A nanobody against a BlaI/MecI/CopY family regulator

A protein surface that mixes aromatic, aliphatic and charged side chains poses a double problem: a partner must cover the nonpolar groups closely while leaving the charges either paired or in water. The largely helical site considered here, on a bacterial transcriptional regulator of the BlaI/MecI/CopY family, is such a surface, and the binder is a nanobody. All structures are modeled, and the effects on binding are estimates that no experiment has tested.

Target sequence: MDKNVPELSKSEYDILRILWKQGELTVREVHDSLKGTRKWAYSTTKTMMDRMARKKYLERRPFHRIYLYKPLISKPQGIMKWVEFFADRVLEMDISSTVALFGKTDSLNSEEIEELIRLLETSGNNKDK

Starting nanobody: QVQLQESGGGLVQPGGSLRLSCAASGDISEYLLLGWYRQSPGKQRELVATISGDGVTLHVYSVKGRFTISRENAKNAWYLQMNSLKPEDTGVYYCHAFDFDLNESWGQGTQVTVSS

In silico complex, binder last:
Amino acid sequence: MDKNVPELSKSEYDILRILWKQGELTVREVHDSLKGTRKWAYSTTKTMMDRMARKKYLERRPFHRIYLYKPLISKPQGIMKWVEFFADRVLEMDISSTVALFGKTDSLNSEEIEELIRLLETSGNNKDK
Amino acid sequence: QVQLQESGGGLVQPGGSLRLSCAASGDISEYLLLGWYRQSPGKQRELVATISGDGVTLHVYSVKGRFTISRENAKNAWYLQMNSLKPEDTGVYYCHAFDFDLNESWGQGTQVTVSS
């Protein structure tokens, strides 16, 4: 297993998707974006984001009297496990099309596709784990 | 997990059409992928088509241009429109849901038979 590929929960993935699309945000901004996906209290969103910062999935930095959060997990890293699992079930995958299935954002750019391919090749060497 | 129920299978002539429906007992917006698989006699279950929460679709080559997957989140349902059916499309069709924790849910299957 590639040690740099986290196993994300749905909650963690939902938060990362917002940050991948919108960039660096406060807890309030992420919380407001989650209203269509999650029915959490604000304090739940804050607890989740602070936990993710401790796990080094997010970087938390002070800005005036609040914190801003940005993702430390790239989009390829965040979806690699799901792509790998799905690929094992479909022998003739179009990688770029398959990757697009897992994101709420548009398909990966060419650099992100290259990163995902590298991660999958490394993970392929570890499939016997 | 979510309970899935297929409907719309049956016997149809070559060149005909069928529309399969999958009804889910829970909120389908909670899943990464929704899909349809099929199992032909003497073969393993294989992917036919899948659709993401964002509506991105993938169809396997053998059905591309003939089958179309779609979803209706408000009805907790998704569909497979099957046109220009061929005898090789015969099999049991299963709806499938795949979540973020790598869990899968399957329906019980519906028979599709393409024969004159």

Numbering runs sequentially along each chain and follows no antibody scheme. At the start, the binder's CDR1 loop sets L32 and L33 against the target's W82, F86, L101 and F102. CDR2 lies around target L101, while CDR3 covers target K10, Y13, W82 and F85 and forms a salt bridge with R89. Each round alters the best design so far, called the parent sequence.

Round 1 sets L32F, T50R and L58N against the parent sequence, and the predicted advantage goes to the parent. There, binder L32 rests on target W82 and F102, binder L58 meets target S97 and L101, and binder T50 grazes target F86 and L101. The variant cannot be placed reliably. A charge and an amide may suit these mostly nonpolar surroundings poorly, but the three effects cannot be separated.

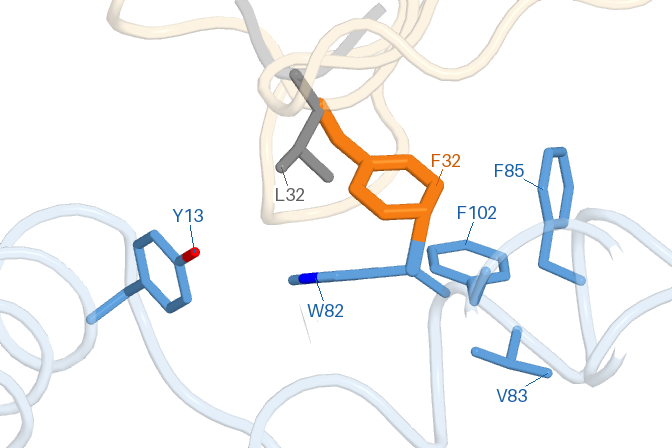
L32F near target Y13, W82, F85 and F102, with the old side chain gray, the new one orange and target residues blue. In every panel, a dashed line is a polar contact in that particular model; the discussion ignores those that don't recur across predictions.

In round 2, after L33T and L58N, modeled binding deteriorates. Binder L33 normally nestles among target F86, L101 and F102, and the variant has no dependable pose. Both replacements exchange leucine for a more polar residue, which probably covers this hydrophobic patch less well.

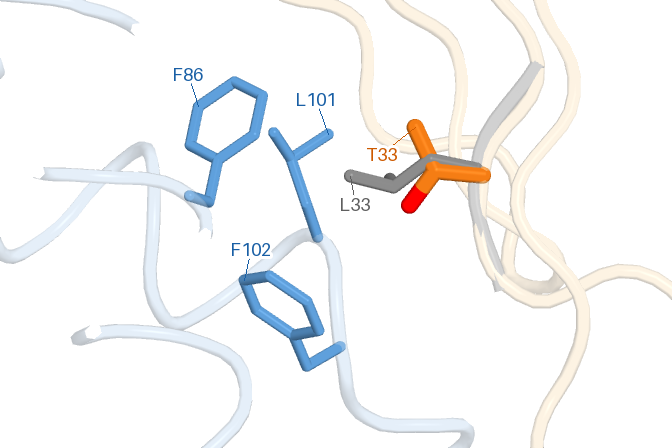
L33T, overlaid on the parent's pose, with target F86, L101 and F102.

Round 3 tries L32V alone, and the predicted outcome is a gain of affinity. The shorter side chain keeps target W82 but gives up F102. Elsewhere, the binder's framework Y37 reaches target V90, and binder V56 shifts from target L101 to T105. A smaller residue may therefore let the nanobody settle differently. L32V is carried forward.

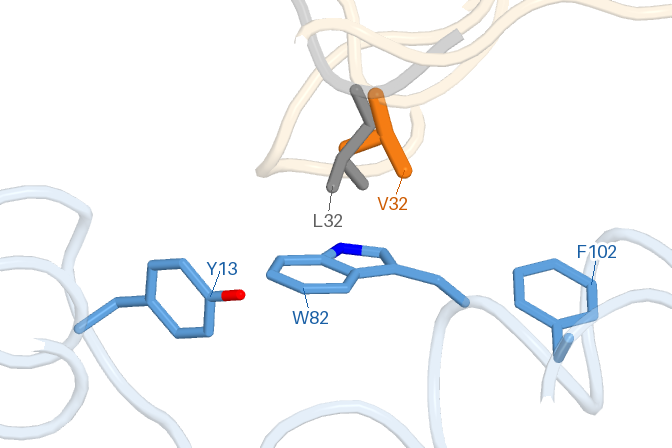
L32V with target Y13, W82 and F102.

According to the model, E104D in round 4 probably lowers affinity sharply. In CDR3, E104 lies against target F85 and pairs with target R89. Aspartate keeps the charge but is one methylene shorter, so reach may be what is missing, although the variant's placement is too uncertain to confirm this.

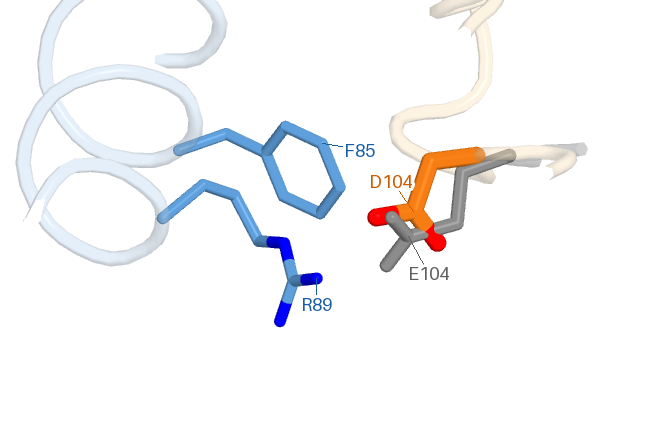
E104D, overlaid on the parent's pose, with target F85 and R89.

If E30V and D54A are applied, as in round 5, binding is expected to go up. Binder position 30 has no lasting target contact in either parent or variant. In CDR2, D54 by now forms a salt bridge with target R17, and alanine trades this for packing against target T105. Binder Y37 leaves target V90, and binder E104 loses its packing against target R89. Removing two carboxylates may reduce the cost of shedding water, but neither replacement can be credited alone. Both join the parent sequence.

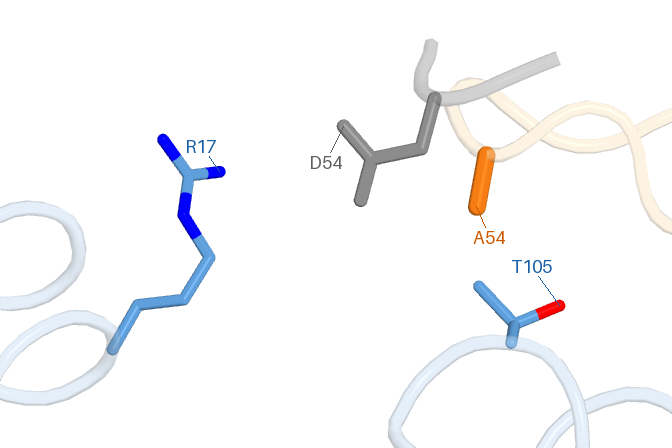
D54A with target R17 and T105.

Round 6 compares T50F and S52T with the parent sequence, and the prediction strongly favors the parent. In its CDR2, T50 touches target F86 and S52 donates or accepts a hydrogen bond at target T105. The variant finds no convincing orientation, perhaps because both replacements add bulk where the surfaces already meet.

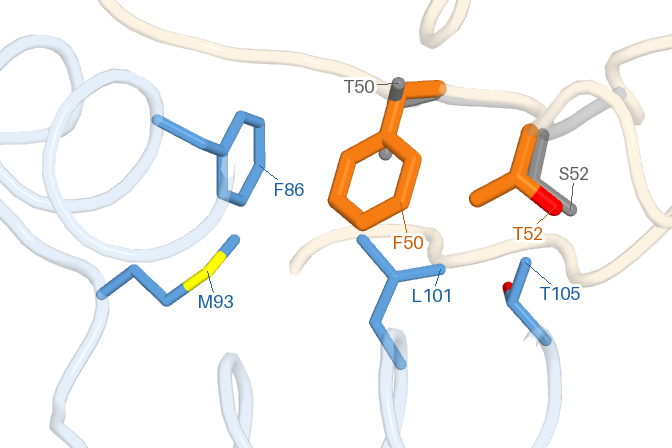
T50F and S52T, overlaid on the parent's pose, with target F86, M93, L101 and T105.

After V32F and H96Q in round 7, computed binding deteriorates greatly. Binder V32 leans on target W82, whereas H96 in CDR3 has no regular partner on the target. No trustworthy complex emerges. A phenyl ring may crowd the tryptophan, though an indirect effect of losing the histidine remains possible.

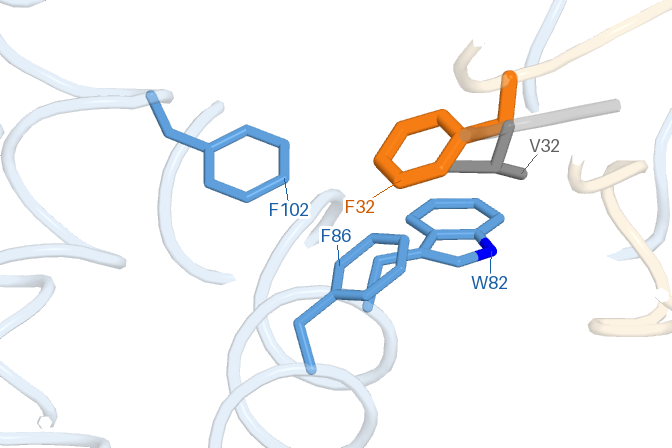
V32F with target W82, F86 and F102.

For round 8, which combines V32F, A54V and L102S, the prediction is a large loss of affinity. In the parent, binder V32 and L102 both touch target W82, L102 also covers target F85, and binder A54 meets target T105. The new contacts are unresolved. Serine would strip nonpolar cover from two aromatic rings, and the other replacements may overfill their spaces.

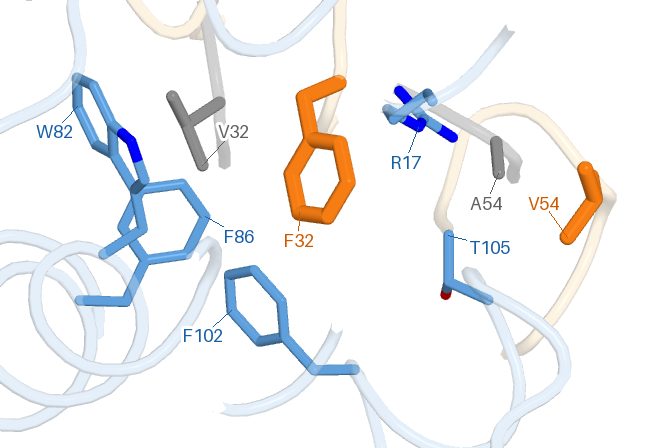
V32F and A54V with target R17, W82, F102 and T105.

Round 9 introduces S29T, V32I and G55D, which by the model's estimate probably boost affinity. Binder I32 rests on target W82 as valine does, and binder positions 29 and 55 make no persistent contact before or after. Binder Q44 and F98 lose their contacts with target L91 and F86, respectively. Isoleucine's extra carbon may improve the fit, but the contacts do not clearly explain the gain. All three replacements are kept.

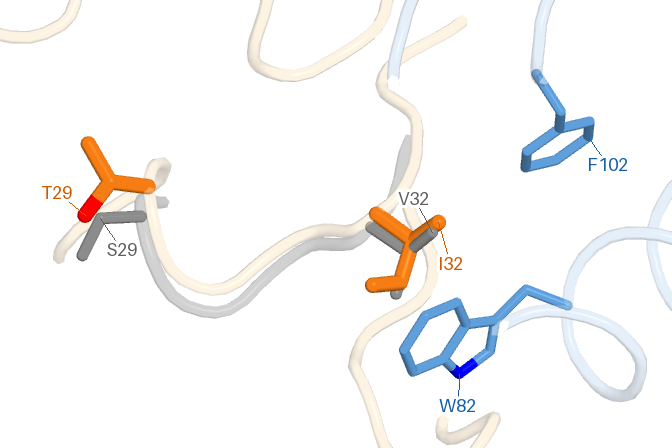
V32I and S29T with target W82 and F102.

With I32F and F100Y applied in round 10, binding is predicted to go down steeply. F100 in CDR3 is surrounded by target L8, S9, K10, Y13, K81 and W82, with backbone hydrogen bonds to the last two. The variant has no well-defined pose. An added hydroxyl may be hard to accommodate in this enclosure, and phenylalanine at binder position 32 is again suspect.

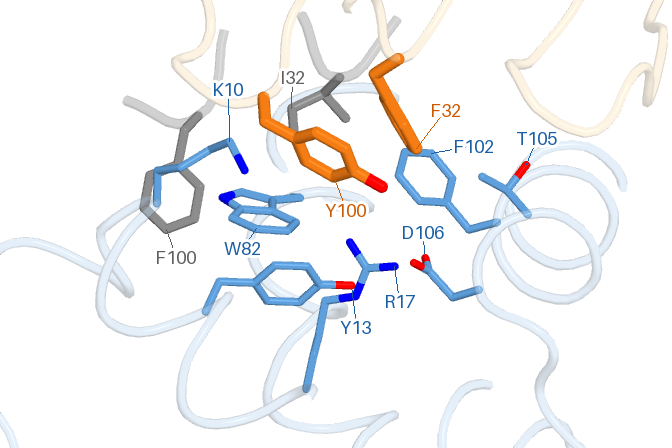
F100Y and I32F with target K10, Y13, W82 and F102.

Round 11 weighs F100W alone against the parent sequence, which holds a wide predicted advantage. The extensive contacts of binder F100 give way to an uncertain placement. Since tryptophan is also aromatic, the pocket by target Y13 and W82 seems to select for size and shape as well.

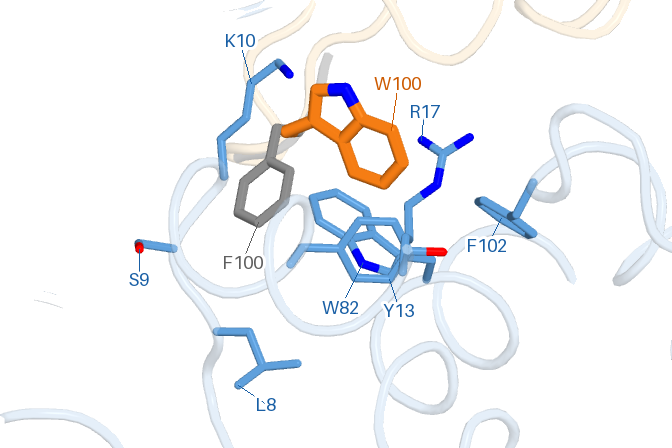
F100W with target L8, S9, K10, Y13 and W82.

Following S52T alone in round 12, modeled binding worsens markedly. Threonine preserves the hydrogen bond to target T105 and adds contact with target L101, while binder I32 gains target F102. However, binder T50 and L58 both leave target F86, and binder F100 leaves target S9. The added methyl group appears to shift the interface, gaining local contact at the expense of packing farther away.

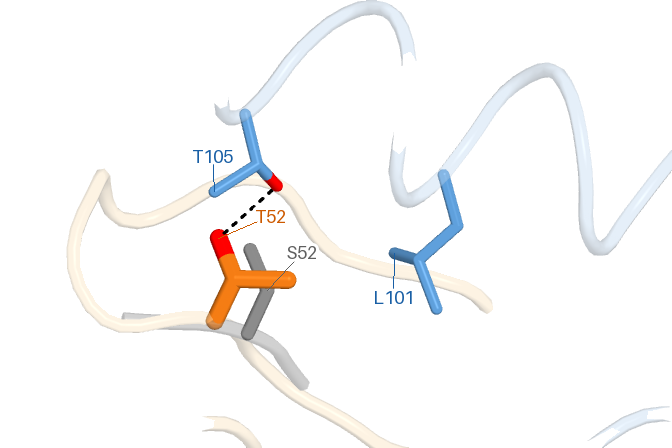
S52T with target L101 and T105.

Round 13 brings H96N, D99Y and F100E into CDR3, with a severe loss of affinity as the computed outcome. Binder H96 and D99 only brush target R89 and W82, respectively, whereas F100 is deeply engaged. The variant cannot be positioned with confidence. Putting a carboxylate in place of the enclosed ring is a plausible cause, though not an isolated one.

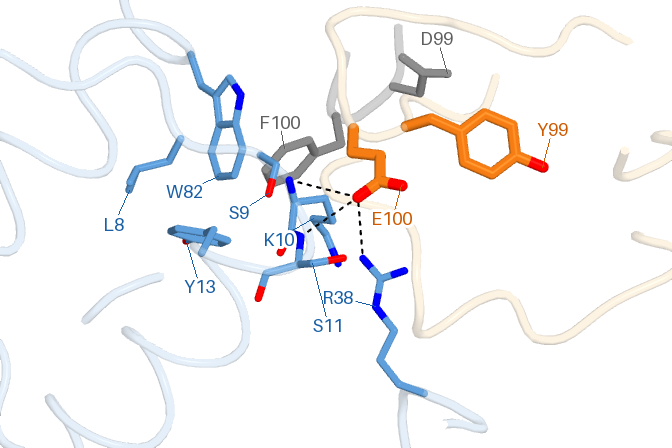
F100E and D99Y with target K10, Y13, R38 and W82.

The model indicates that L58P and F98M, in round 14, probably lower affinity by a wide margin. Binder L58 covers target F86, M93 and L101, and binder F98 covers target W82 and F85. The variant adopts a different pose, in which proline has no stable contact and methionine meets target F86. Proline lacks a backbone NH and may distort its strand, while methionine offers no flat aromatic face.

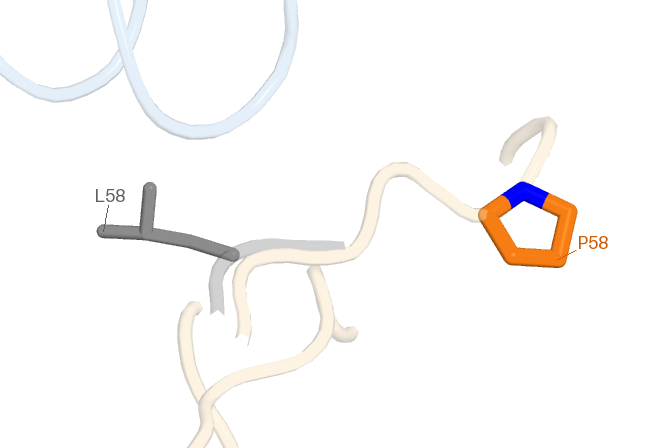
L58P, with the old binder overlaid on the new pose.

When V56W is applied in round 15, binding is expected to fall considerably. In CDR2, V56 sits against target L101 and K104. No credible arrangement is found with tryptophan, which suggests that the space suits a compact side chain.

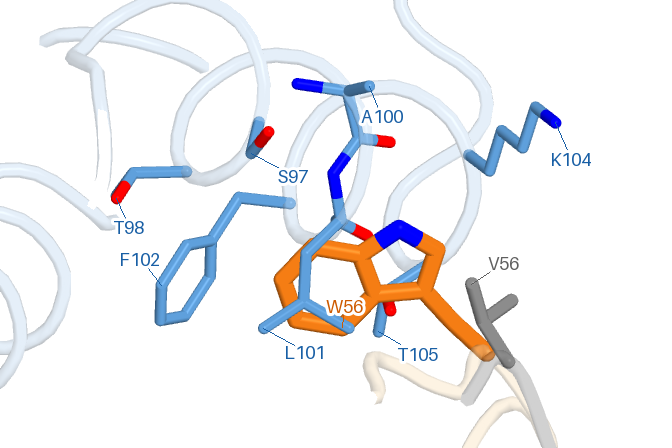
V56W, overlaid on the parent's pose, with target A100, L101, K104 and T105.

In round 16, L33F and F100S face the parent sequence, and the calculation puts the parent far ahead. The variant's contacts cannot be assigned. Serine would leave the pocket of binder F100 largely empty, and a rigid ring at binder position 33 may fit poorly among target F86, L101 and F102.

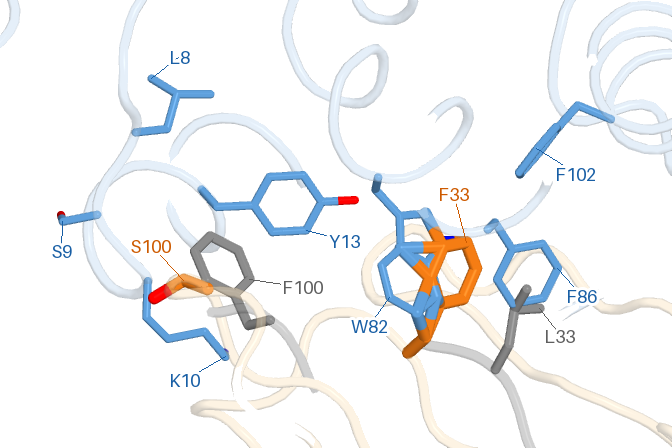
F100S and L33F with target Y13, W82, F86 and F102.

After D99Y alone in round 17, predicted binding declines steeply. Binder D99 only skims target W82, and tyrosine makes no sustained contact. Binder I32 gains target F102, but binder T50 and L58 lose target F86, and binder F100 loses its backbone hydrogen bond to target K81. The aspartate may help shape CDR3 so that its neighbor sits properly.

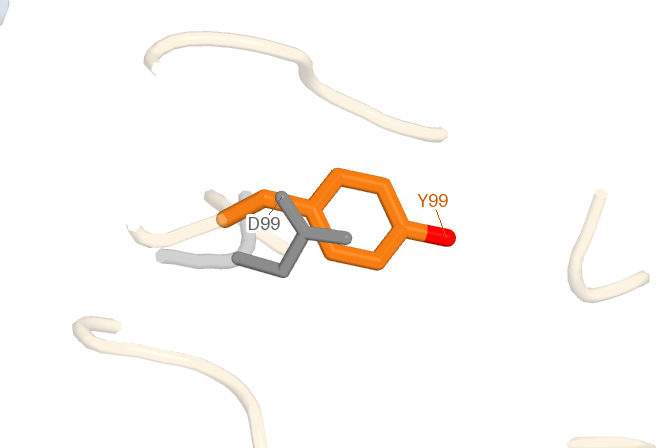
The D99Y replacement in the binder.

The best design overall comes from round 9. It differs from the start by S29T, E30V, L32I, D54A and G55D, is predicted to bind far better, and has a confidently modeled interface.

Final nanobody: QVQLQESGGGLVQPGGSLRLSCAASGDITVYILLGWYRQSPGKQRELVATISGADVTLHVYSVKGRFTISRENAKNAWYLQMNSLKPEDTGVYYCHAFDFDLNESWGQGTQVTVSS

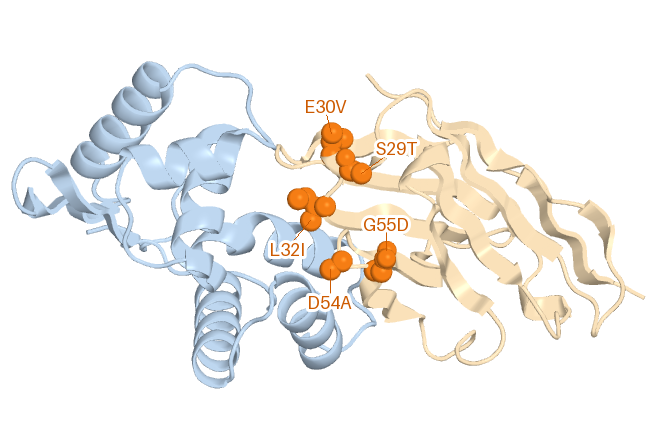
The final complex, with the target pale blue, the binder pale orange and side chains that differ from the start as orange spheres.

The predictions favor closely fitted nonpolar cover for target W82, F85, F86 and L101. On the binder, this means phenylalanine at 100, supported by F98 and L102, with leucines at 33, 47 and 58 and a branched aliphatic residue, isoleucine or valine, at 32. Near target K104 and T105, they favor the binder's compact S52, A54 and V56, with serine supplying a hydrogen bond. They also favor glutamate at binder position 104 to reach target R89, and aspartate at 99 despite its slight contact.

The predictions disfavor enlarging binder positions 52, 56 or 100, shortening E104 and placing tyrosine at 99. Phenylalanine at 32 and polar residues in place of the interface leucines or F100 also accompany losses, although that evidence comes only from combined replacements.